# Side-chain swaps in a nanobody against a YlxR family protein

Our target was a YlxR family protein from Actinomycetes.

Target sequence: MPGHRDQQTDATDGAGPIRTCVGCRRRDSDSRLLRIVHDPGSAALVPDPRRRAHGRGAWVHRDERCITTALDRRALTRSLRIAGAVSQDAVAEVLGALRLERENKERTSNDEHTVKLER

Starting nanobody, numbered sequentially rather than by an antibody scheme: EVQLVESGGGLVQTGDSLRLSCAASGSGHPILIMAWFRQAPGKQRELVARVFSRGSANYADFAKVRFTISRDTAKQTVYLQMSSLRPEDTAVYYCAVTTIYGTYWGQGTQVTVSS

Modelled complex:
């Protein structure tokens, strides 16, 4: 019997499902990944950050490199088994949002410093 | 934490128009999607429409002809123009915004359409 696993806490140790990032192909908790789903009504990929949408999902880190790789290699459409044309514009906006967040952190720190100096 | 303030609900008659507004504030993250959902008594909350930051929009089938969603990015505000209202449009209408980390909901505004 392989007694290296704590049988009492298997359901509580993992904190939820493990998925593979389609960008970097590493496994991670679904809480650290962004779920992407296909909306056939608009022929678009859309973010599903609360993991509530029905159907097949693809998973990617909230990381600029992972998103870029997933877009460049069409990994999302492949993972979602989409045969036809689909817009990835909403996913490209995720990349833009991540870049803007990085820039805002720098700007916010600079603005706080500037405000204190003027006082 | 994102705060959402809906306004524009009320009591109207069949055939009337109504414009809902929702202003978002306090988001520490860029807003990707702004949306309207509705929930009638005894029913599950359902999508009415969503609009992405680049301006494209999705509509539920019941809304495609009669409702228009739009957003003002400078004001972080989403609107729902509702026309030709019917009693079955009676519901609490909820504003929702989506960032890369979550979906956040307003308190809801009541729309009641009388015969």
């Amino acid at each position: 019997m392989p007694g290296h696993r704590d049988q009492q806490t298997d359901a509580t140790d993992g904190a939820g499902p493990i998925r593979t990032c389609v960008g970097c192909r590493r496994r991670d908790s679904d809480s650290r990944l962004l779920r992407i789903v296909h909306d056939p009504g608009s022929a678009a990929l859309v973010p599903d950050p609360r993991r509530r949408a029905h159907g097949r999902g693809a998973w990617v880190h909230r990381d600029e490199r992972c998103i870029t790789t997933a877009l460049d290699r069409r990994a999302l459409t492949r993972s979602l088994r989409i045969a036809g044309a689909v817009s990835q514009d909403a996913v490209a906006e995720v990349l833009g949002a991540l870049r803007l967040e990085r820039e805002n952190k720098e700007r916010t720190s600079n603005d706080e410093h500037t405000v204190k100096l003027e006082r | 934490e994102v705060q959402l303030v809906e306004s524009g609900g009320g009591l109207v008659q069949t055939g009337d128009s109504l414009r809902l507004s929702c202003a978002a504030s306090g988001s520490g993250h860029p807003i990707l999607i702004m949306a309207w959902f509705r929930q009638a008594p005894g029913k599950q909350r359902e999508l009415v429409a969503r609009v992405f930051s680049r301006g494209s929009a999705n509509y539920a089938d019941f809304a495609k002809v009669r409702f228009t969603i739009s957003r003002d990015t400078a004001k972080q505000t989403v609107y729902l123009q509702m026309s030709s209202l019917r009693p079955e449009d009676t519901a609490v209408y909820y504003c929702a915004v989506t960032t890369i980390y979550g979906t956040y909901w307003g308190q809801g505004t009541q729309v009641t359409v009388s015969s």

All the structures and binding effects here were computed rather than measured, so they could be mistaken.

## Ile100→Val

The Ile100→Val design was expected to bind less tightly than the starting nanobody. Ile100, in the binder's CDR3, had rested against the target's helical Val94 and Leu98 and made a backbone hydrogen bond to Arg62. Valine is one carbon shorter and perhaps filled the space less well in this setting, but no reliable pose emerged to tell us.

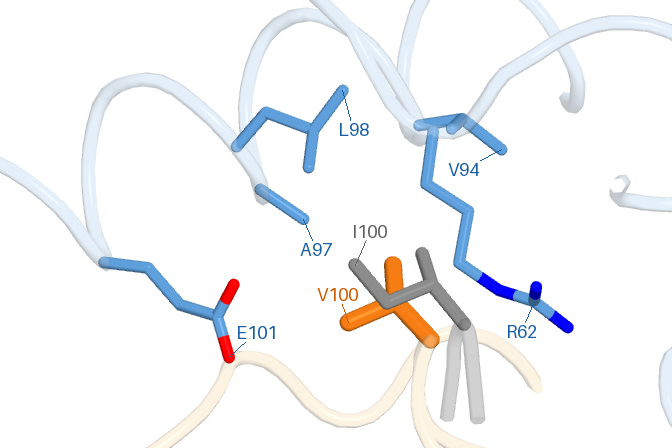
Ile100→Val overlaid on the earlier pose near Arg62, Val94 and Leu98, with the old side chain gray, the new one orange and target residues blue. In every panel, a dashed line is a polar contact in that particular model; a bond that most other predictions lack is treated as absent in the text.

## Arg54→His

Predicted binding after Arg54→His was worse than that of the starting design. In CDR2, Arg54 had held the target's Glu93 through a salt bridge and a backbone hydrogen bond. Histidine is shorter and mostly neutral, so losing the charge pair may have mattered at this stage, though the variant could not be placed with confidence.

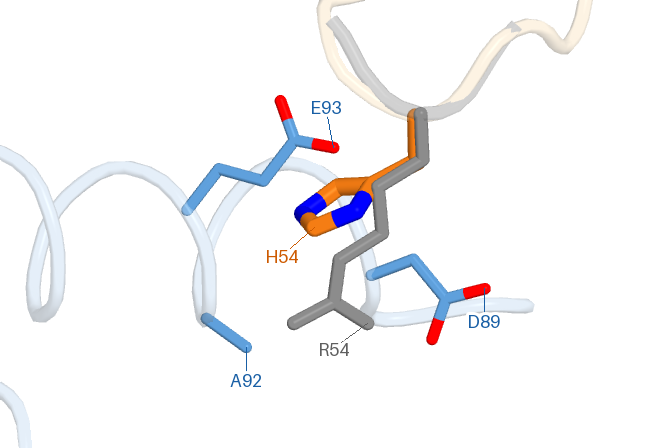
Arg54→His overlaid on the earlier pose, with target Asp89, Ala92 and Glu93.

## His29→Asn + Arg54→Tyr

The model said His29→Asn + Arg54→Tyr weakened the interface. His29, in CDR1, had hydrogen-bonded to the target's Glu101, and asparagine has less reach. Tyrosine could not reproduce Arg54's salt bridge to Glu93. With two swaps and an uncertain pose, we could not apportion the loss.

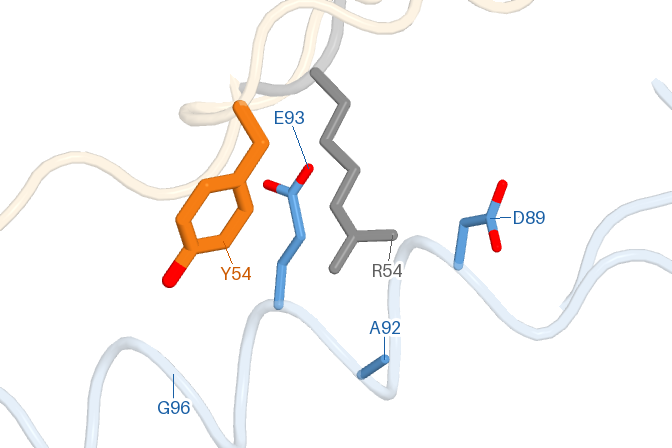
Arg54→Tyr with target Asp89, Glu93 and Gly96.

## Thr98→Trp

With Thr98→Trp, the binder was predicted to outperform the starting design. Threonine in CDR3 had touched the target's Pro49. Tryptophan lay against Pro47, in a strand, and hydrogen-bonded to its backbone. An indole offers both a flat face for proline and an NH donor, which plausibly outweighed the loss of binder Arg54's backbone hydrogen bond to Glu93. We carried Trp98 forward.

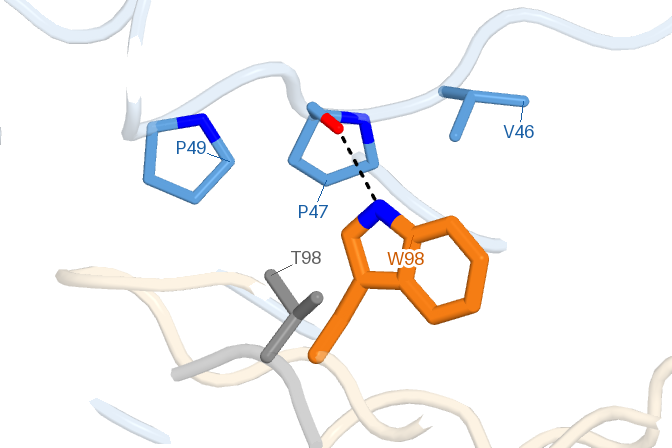
Thr98→Trp with target Val46, Pro47 and Pro49.

## Pro30→Ile + Tyr101→Trp

The Pro30→Ile + Tyr101→Trp design was expected to bind far less tightly than the best design so far. CDR1's Pro30 had nestled against the target's Ala97, Leu100 and Glu101, while CDR3's Tyr101 leaned on Arg62. Removing proline could have loosened its loop, or tryptophan could have been too bulky. No dependable pose was available to distinguish these ideas.

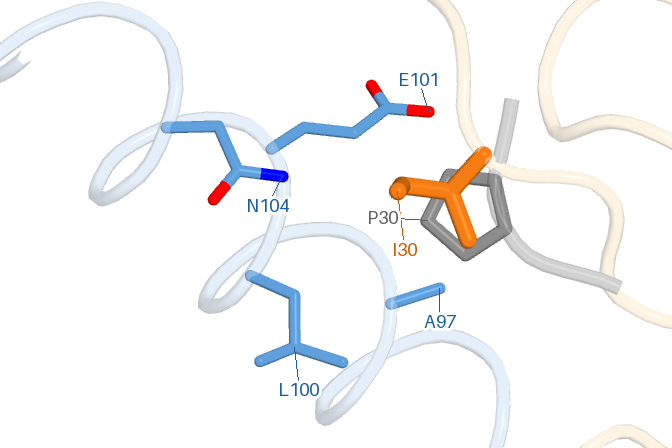
Pro30→Ile with target Ala97, Leu100 and Glu101.

## Leu32→Ala + Tyr104→Glu

After Leu32→Ala + Tyr104→Glu, computed binding was much worse than for the best design so far. Leu32, in CDR1, had covered the target's Glu93 and Val94, and alanine offers much less surface. CDR3's Tyr104 had only grazed the target's Arg50. Putting an acid nearby might sound attractive, but the pose was unresolved and neither swap was tested separately.

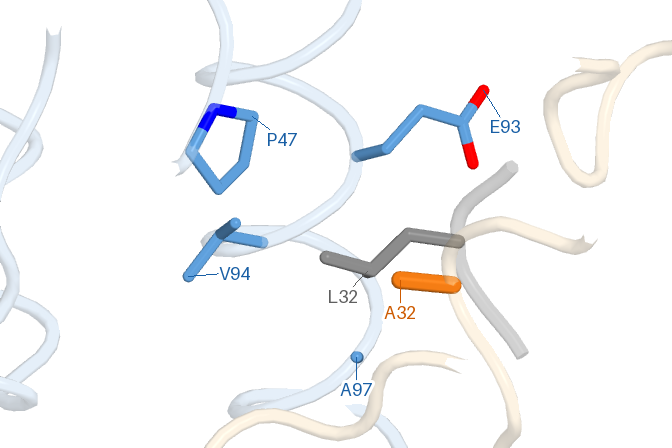
Leu32→Ala with target Pro47, Glu93 and Val94.

## Gly102→Asp

According to the model, Gly102→Asp greatly strengthened the interface. This CDR3 glycine had hardly reached the target's loop residues Pro49 and Arg50. Aspartate settled against that arginine and formed a salt bridge, while binder Ser53 gained a backbone hydrogen bond to Glu93. The likeliest explanation was that a nearly idle position now supplied a complementary charge. Asp102 joined Trp98 in the best design so far.

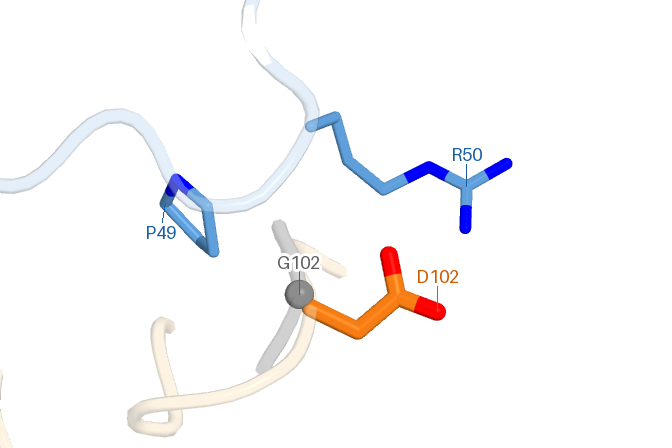
Gly102→Asp with target Pro49 and Arg50.

## Tyr101→Gly

We assessed Tyr101→Gly, and the binder was predicted to fall far short of the best design so far. The swap removed the ring that had lain against the target's Arg62. Aromatic rings make good partners for arginine, and glycine also makes a loop more flexible. Either effect could have contributed, since the model found no trustworthy pose.

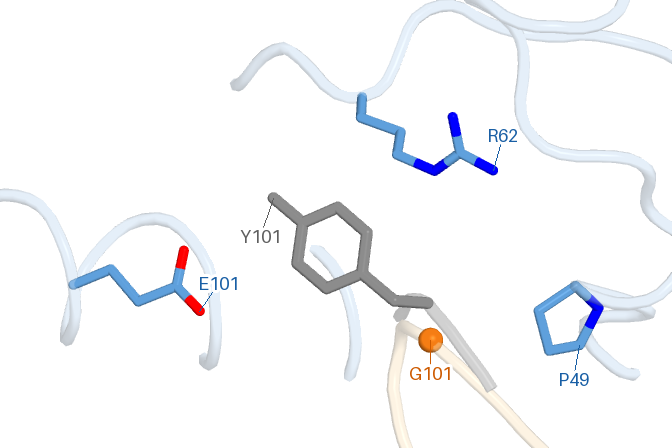
Tyr101→Gly with target Pro49, Arg62 and Glu101.

## Ser53→Arg

The Ser53→Arg design was expected to bind about as well as the best design so far. In CDR2, serine had hydrogen-bonded to the target's Glu93, including through the backbone. Arginine replaced those bonds with a salt bridge to the same residue. That looked like an even trade, and we kept serine.

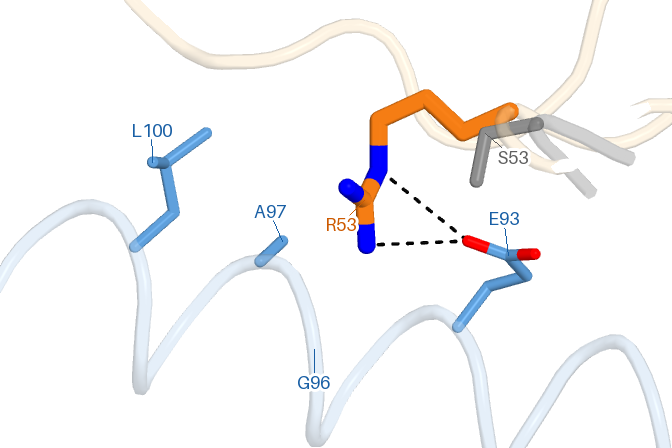
Ser53→Arg with target Glu93, Ala97 and Leu100.

## Thr103→Ser

Predicted binding after Thr103→Ser was on par with the best design so far. This CDR3 threonine had made a backbone hydrogen bond to the target's Arg50 in the starting complex, but by now it only brushed Pro49 and Arg50. Serine did the same, suggesting that the methyl group contributed little. Threonine stayed.

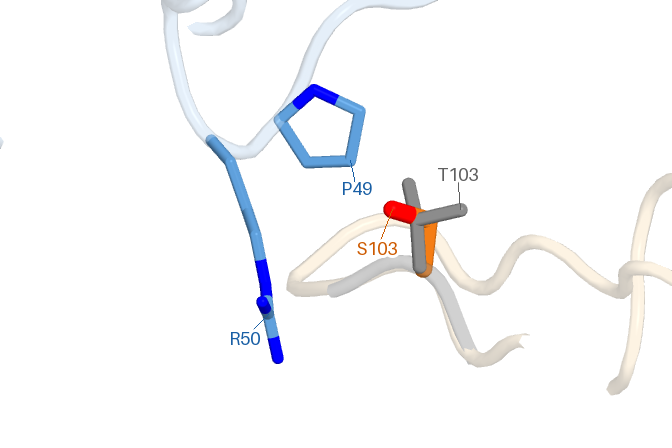
Thr103→Ser with target Pro49 and Arg50.

## Leu32→Ile + Ile100→Val

The model said Leu32→Ile + Ile100→Val strengthened the interface, and we carried both forward. Ile32 stayed against the target's Glu93 but gave up Val94. Val100 kept its backbone hydrogen bond to Arg62 and its contact with Arg62 and Val94, while losing Leu98. Meanwhile, binder Tyr101 gained a hydrogen bond to the target's Glu101.

Remember that Ile100→Val alone had fared worse in the starting design. Here it had a partner swap, and Trp98 and Asp102 were in place. Perhaps the loops settled differently, but the lost packing did not explain the gain, and neither swap could take the credit alone.

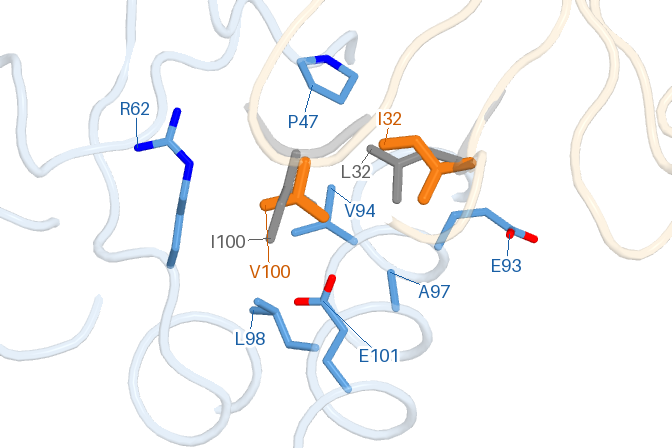
Leu32→Ile + Ile100→Val with target Arg62, Glu93, Val94 and Leu98.

## Arg54→Ser

With Arg54→Ser, the binder was predicted to perform like the best design so far. By this point Arg54 only skimmed the target's Glu93, as did serine. The earlier histidine and tyrosine swaps had removed a working salt bridge, whereas this one apparently had little to lose. We retained arginine.

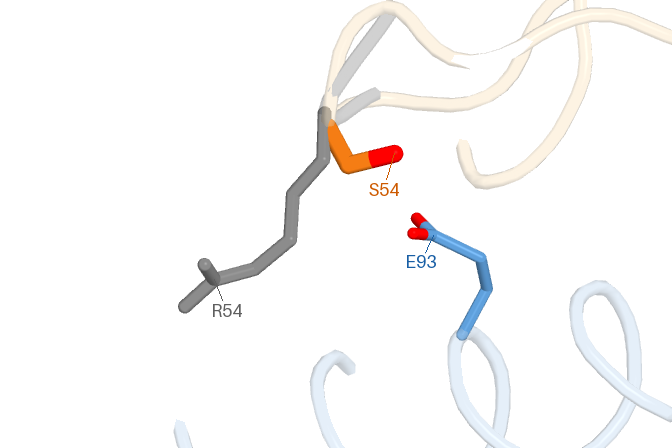
Arg54→Ser with target Glu93.

## Phe52→Leu

The Phe52→Leu design was expected to bind about as tightly as the best design so far. In CDR2, both side chains sat against the target's helical Asp89, Ala90 and Glu93. This patch seemed content with a nonpolar partner, aromatic or otherwise. Phenylalanine remained.

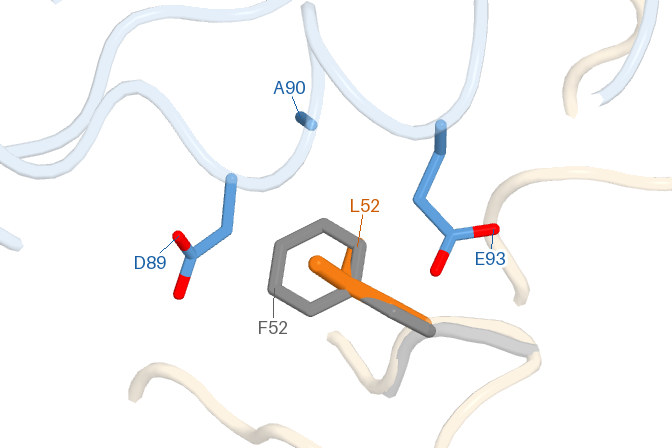
Phe52→Leu with target Asp89, Ala90 and Glu93.

## Ile32→Ser + Phe52→His

Computed binding after Ile32→Ser + Phe52→His was far worse than for the best design so far. Both original side chains had pressed against the target's Glu93, with Phe52 also covering Asp89 and Ala90. Making both more polar may have stripped the helix of its hydrophobic cover, but the pose was too uncertain to show this or to implicate one swap.

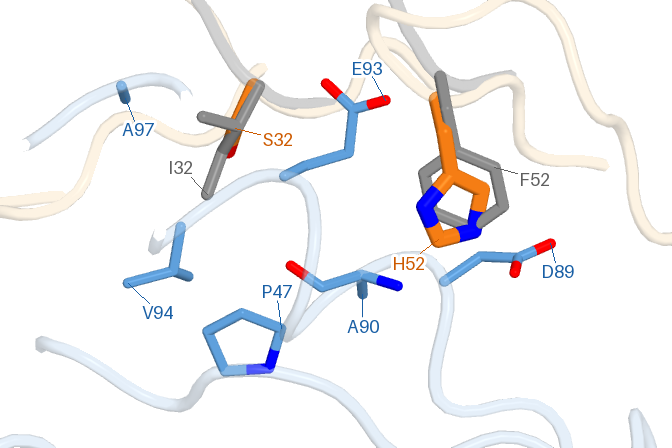
Ile32→Ser + Phe52→His overlaid on the earlier pose, with target Ala90, Glu93 and Val94.

## Phe52→Val + Ser56→Phe

In the model, Phe52→Val + Ser56→Phe left the interface about as strong as before. Valine kept the target's Ala90 and Glu93 but lost Asp89. Nearby in CDR2, Phe56 lay against Asp89, where serine had made a hydrogen bond. Binder Ile32 also gained contact with Val94, and Ile33 with Ala90. Gains and losses seemed to balance, and we kept neither swap.

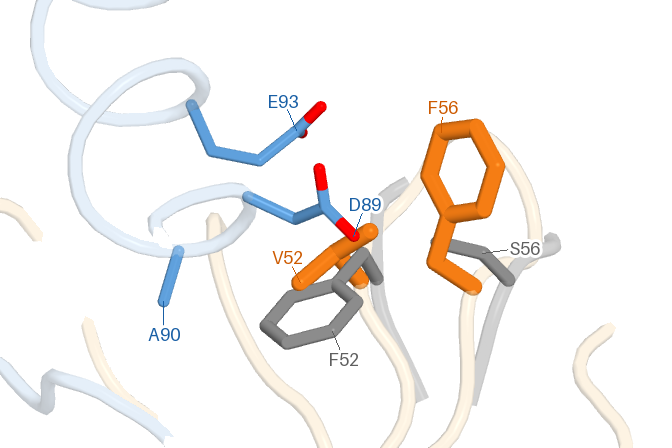
Phe52→Val + Ser56→Phe with target Asp89, Ala90 and Glu93.

## Thr103→Ser

We assessed Thr103→Ser again, now alongside Ile32 and Val100, and the binder was predicted to match the best design so far. Both threonine and serine remained at the fringe of the target's Pro49 and Arg50, again suggesting little role for the methyl group. Threonine was retained.

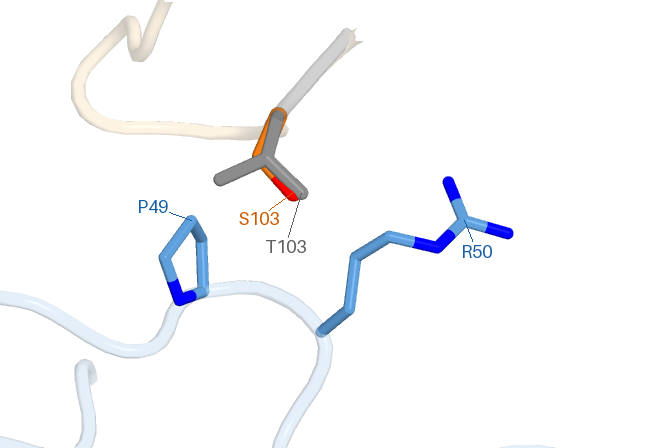
Thr103→Ser beside target Pro49 and Arg50.

## The resulting design

The best design overall carried Leu32→Ile + Thr98→Trp + Ile100→Val + Gly102→Asp. It was predicted to bind far better than the starting nanobody, with a confidently modelled interface.

Final sequence: EVQLVESGGGLVQTGDSLRLSCAASGSGHPIIIMAWFRQAPGKQRELVARVFSRGSANYADFAKVRFTISRDTAKQTVYLQMSSLRPEDTAVYYCAVWTVYDTYWGQGTQVTVSS

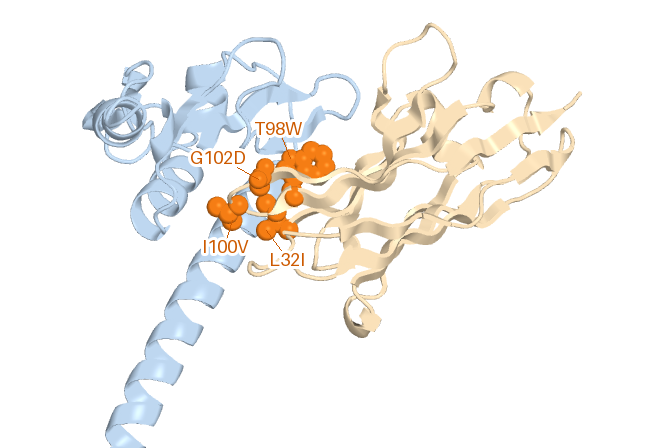
The final complex, with the target pale blue, the binder pale orange and the side chains that differ from the start as orange spheres.

## What the target wants from a binder

So what did the predictions favor? In CDR3, they favored tryptophan at 98 against the target's Pro47 and Pro49, an acid at 102 facing its Arg50, and tyrosine at 101 between Arg62 and Glu101. Position 100 suited a branched hydrophobic residue against Val94, with the preferred size depending on context.

Along the target's helix, they favored nonpolar side chains at binder positions 32 and 52, with hydrogen-bond donors or a positive charge facing the acids. The final binder's His29 met Glu101, Ser53 met Glu93 and Ser56 met Asp89, while Pro30 covered Ala97 and Leu100. Binder Arg50 paired with the target's Asp39 and Ser42, and Ile33 touched Pro47, though neither was ever varied.

Serine was tolerated at binder position 103, and at 54 once that salt bridge had faded. The predictions argued against removing the ring at 101 and, less conclusively because the swaps came in pairs, against a small residue at 32, a polar one at 52, or replacing Pro30.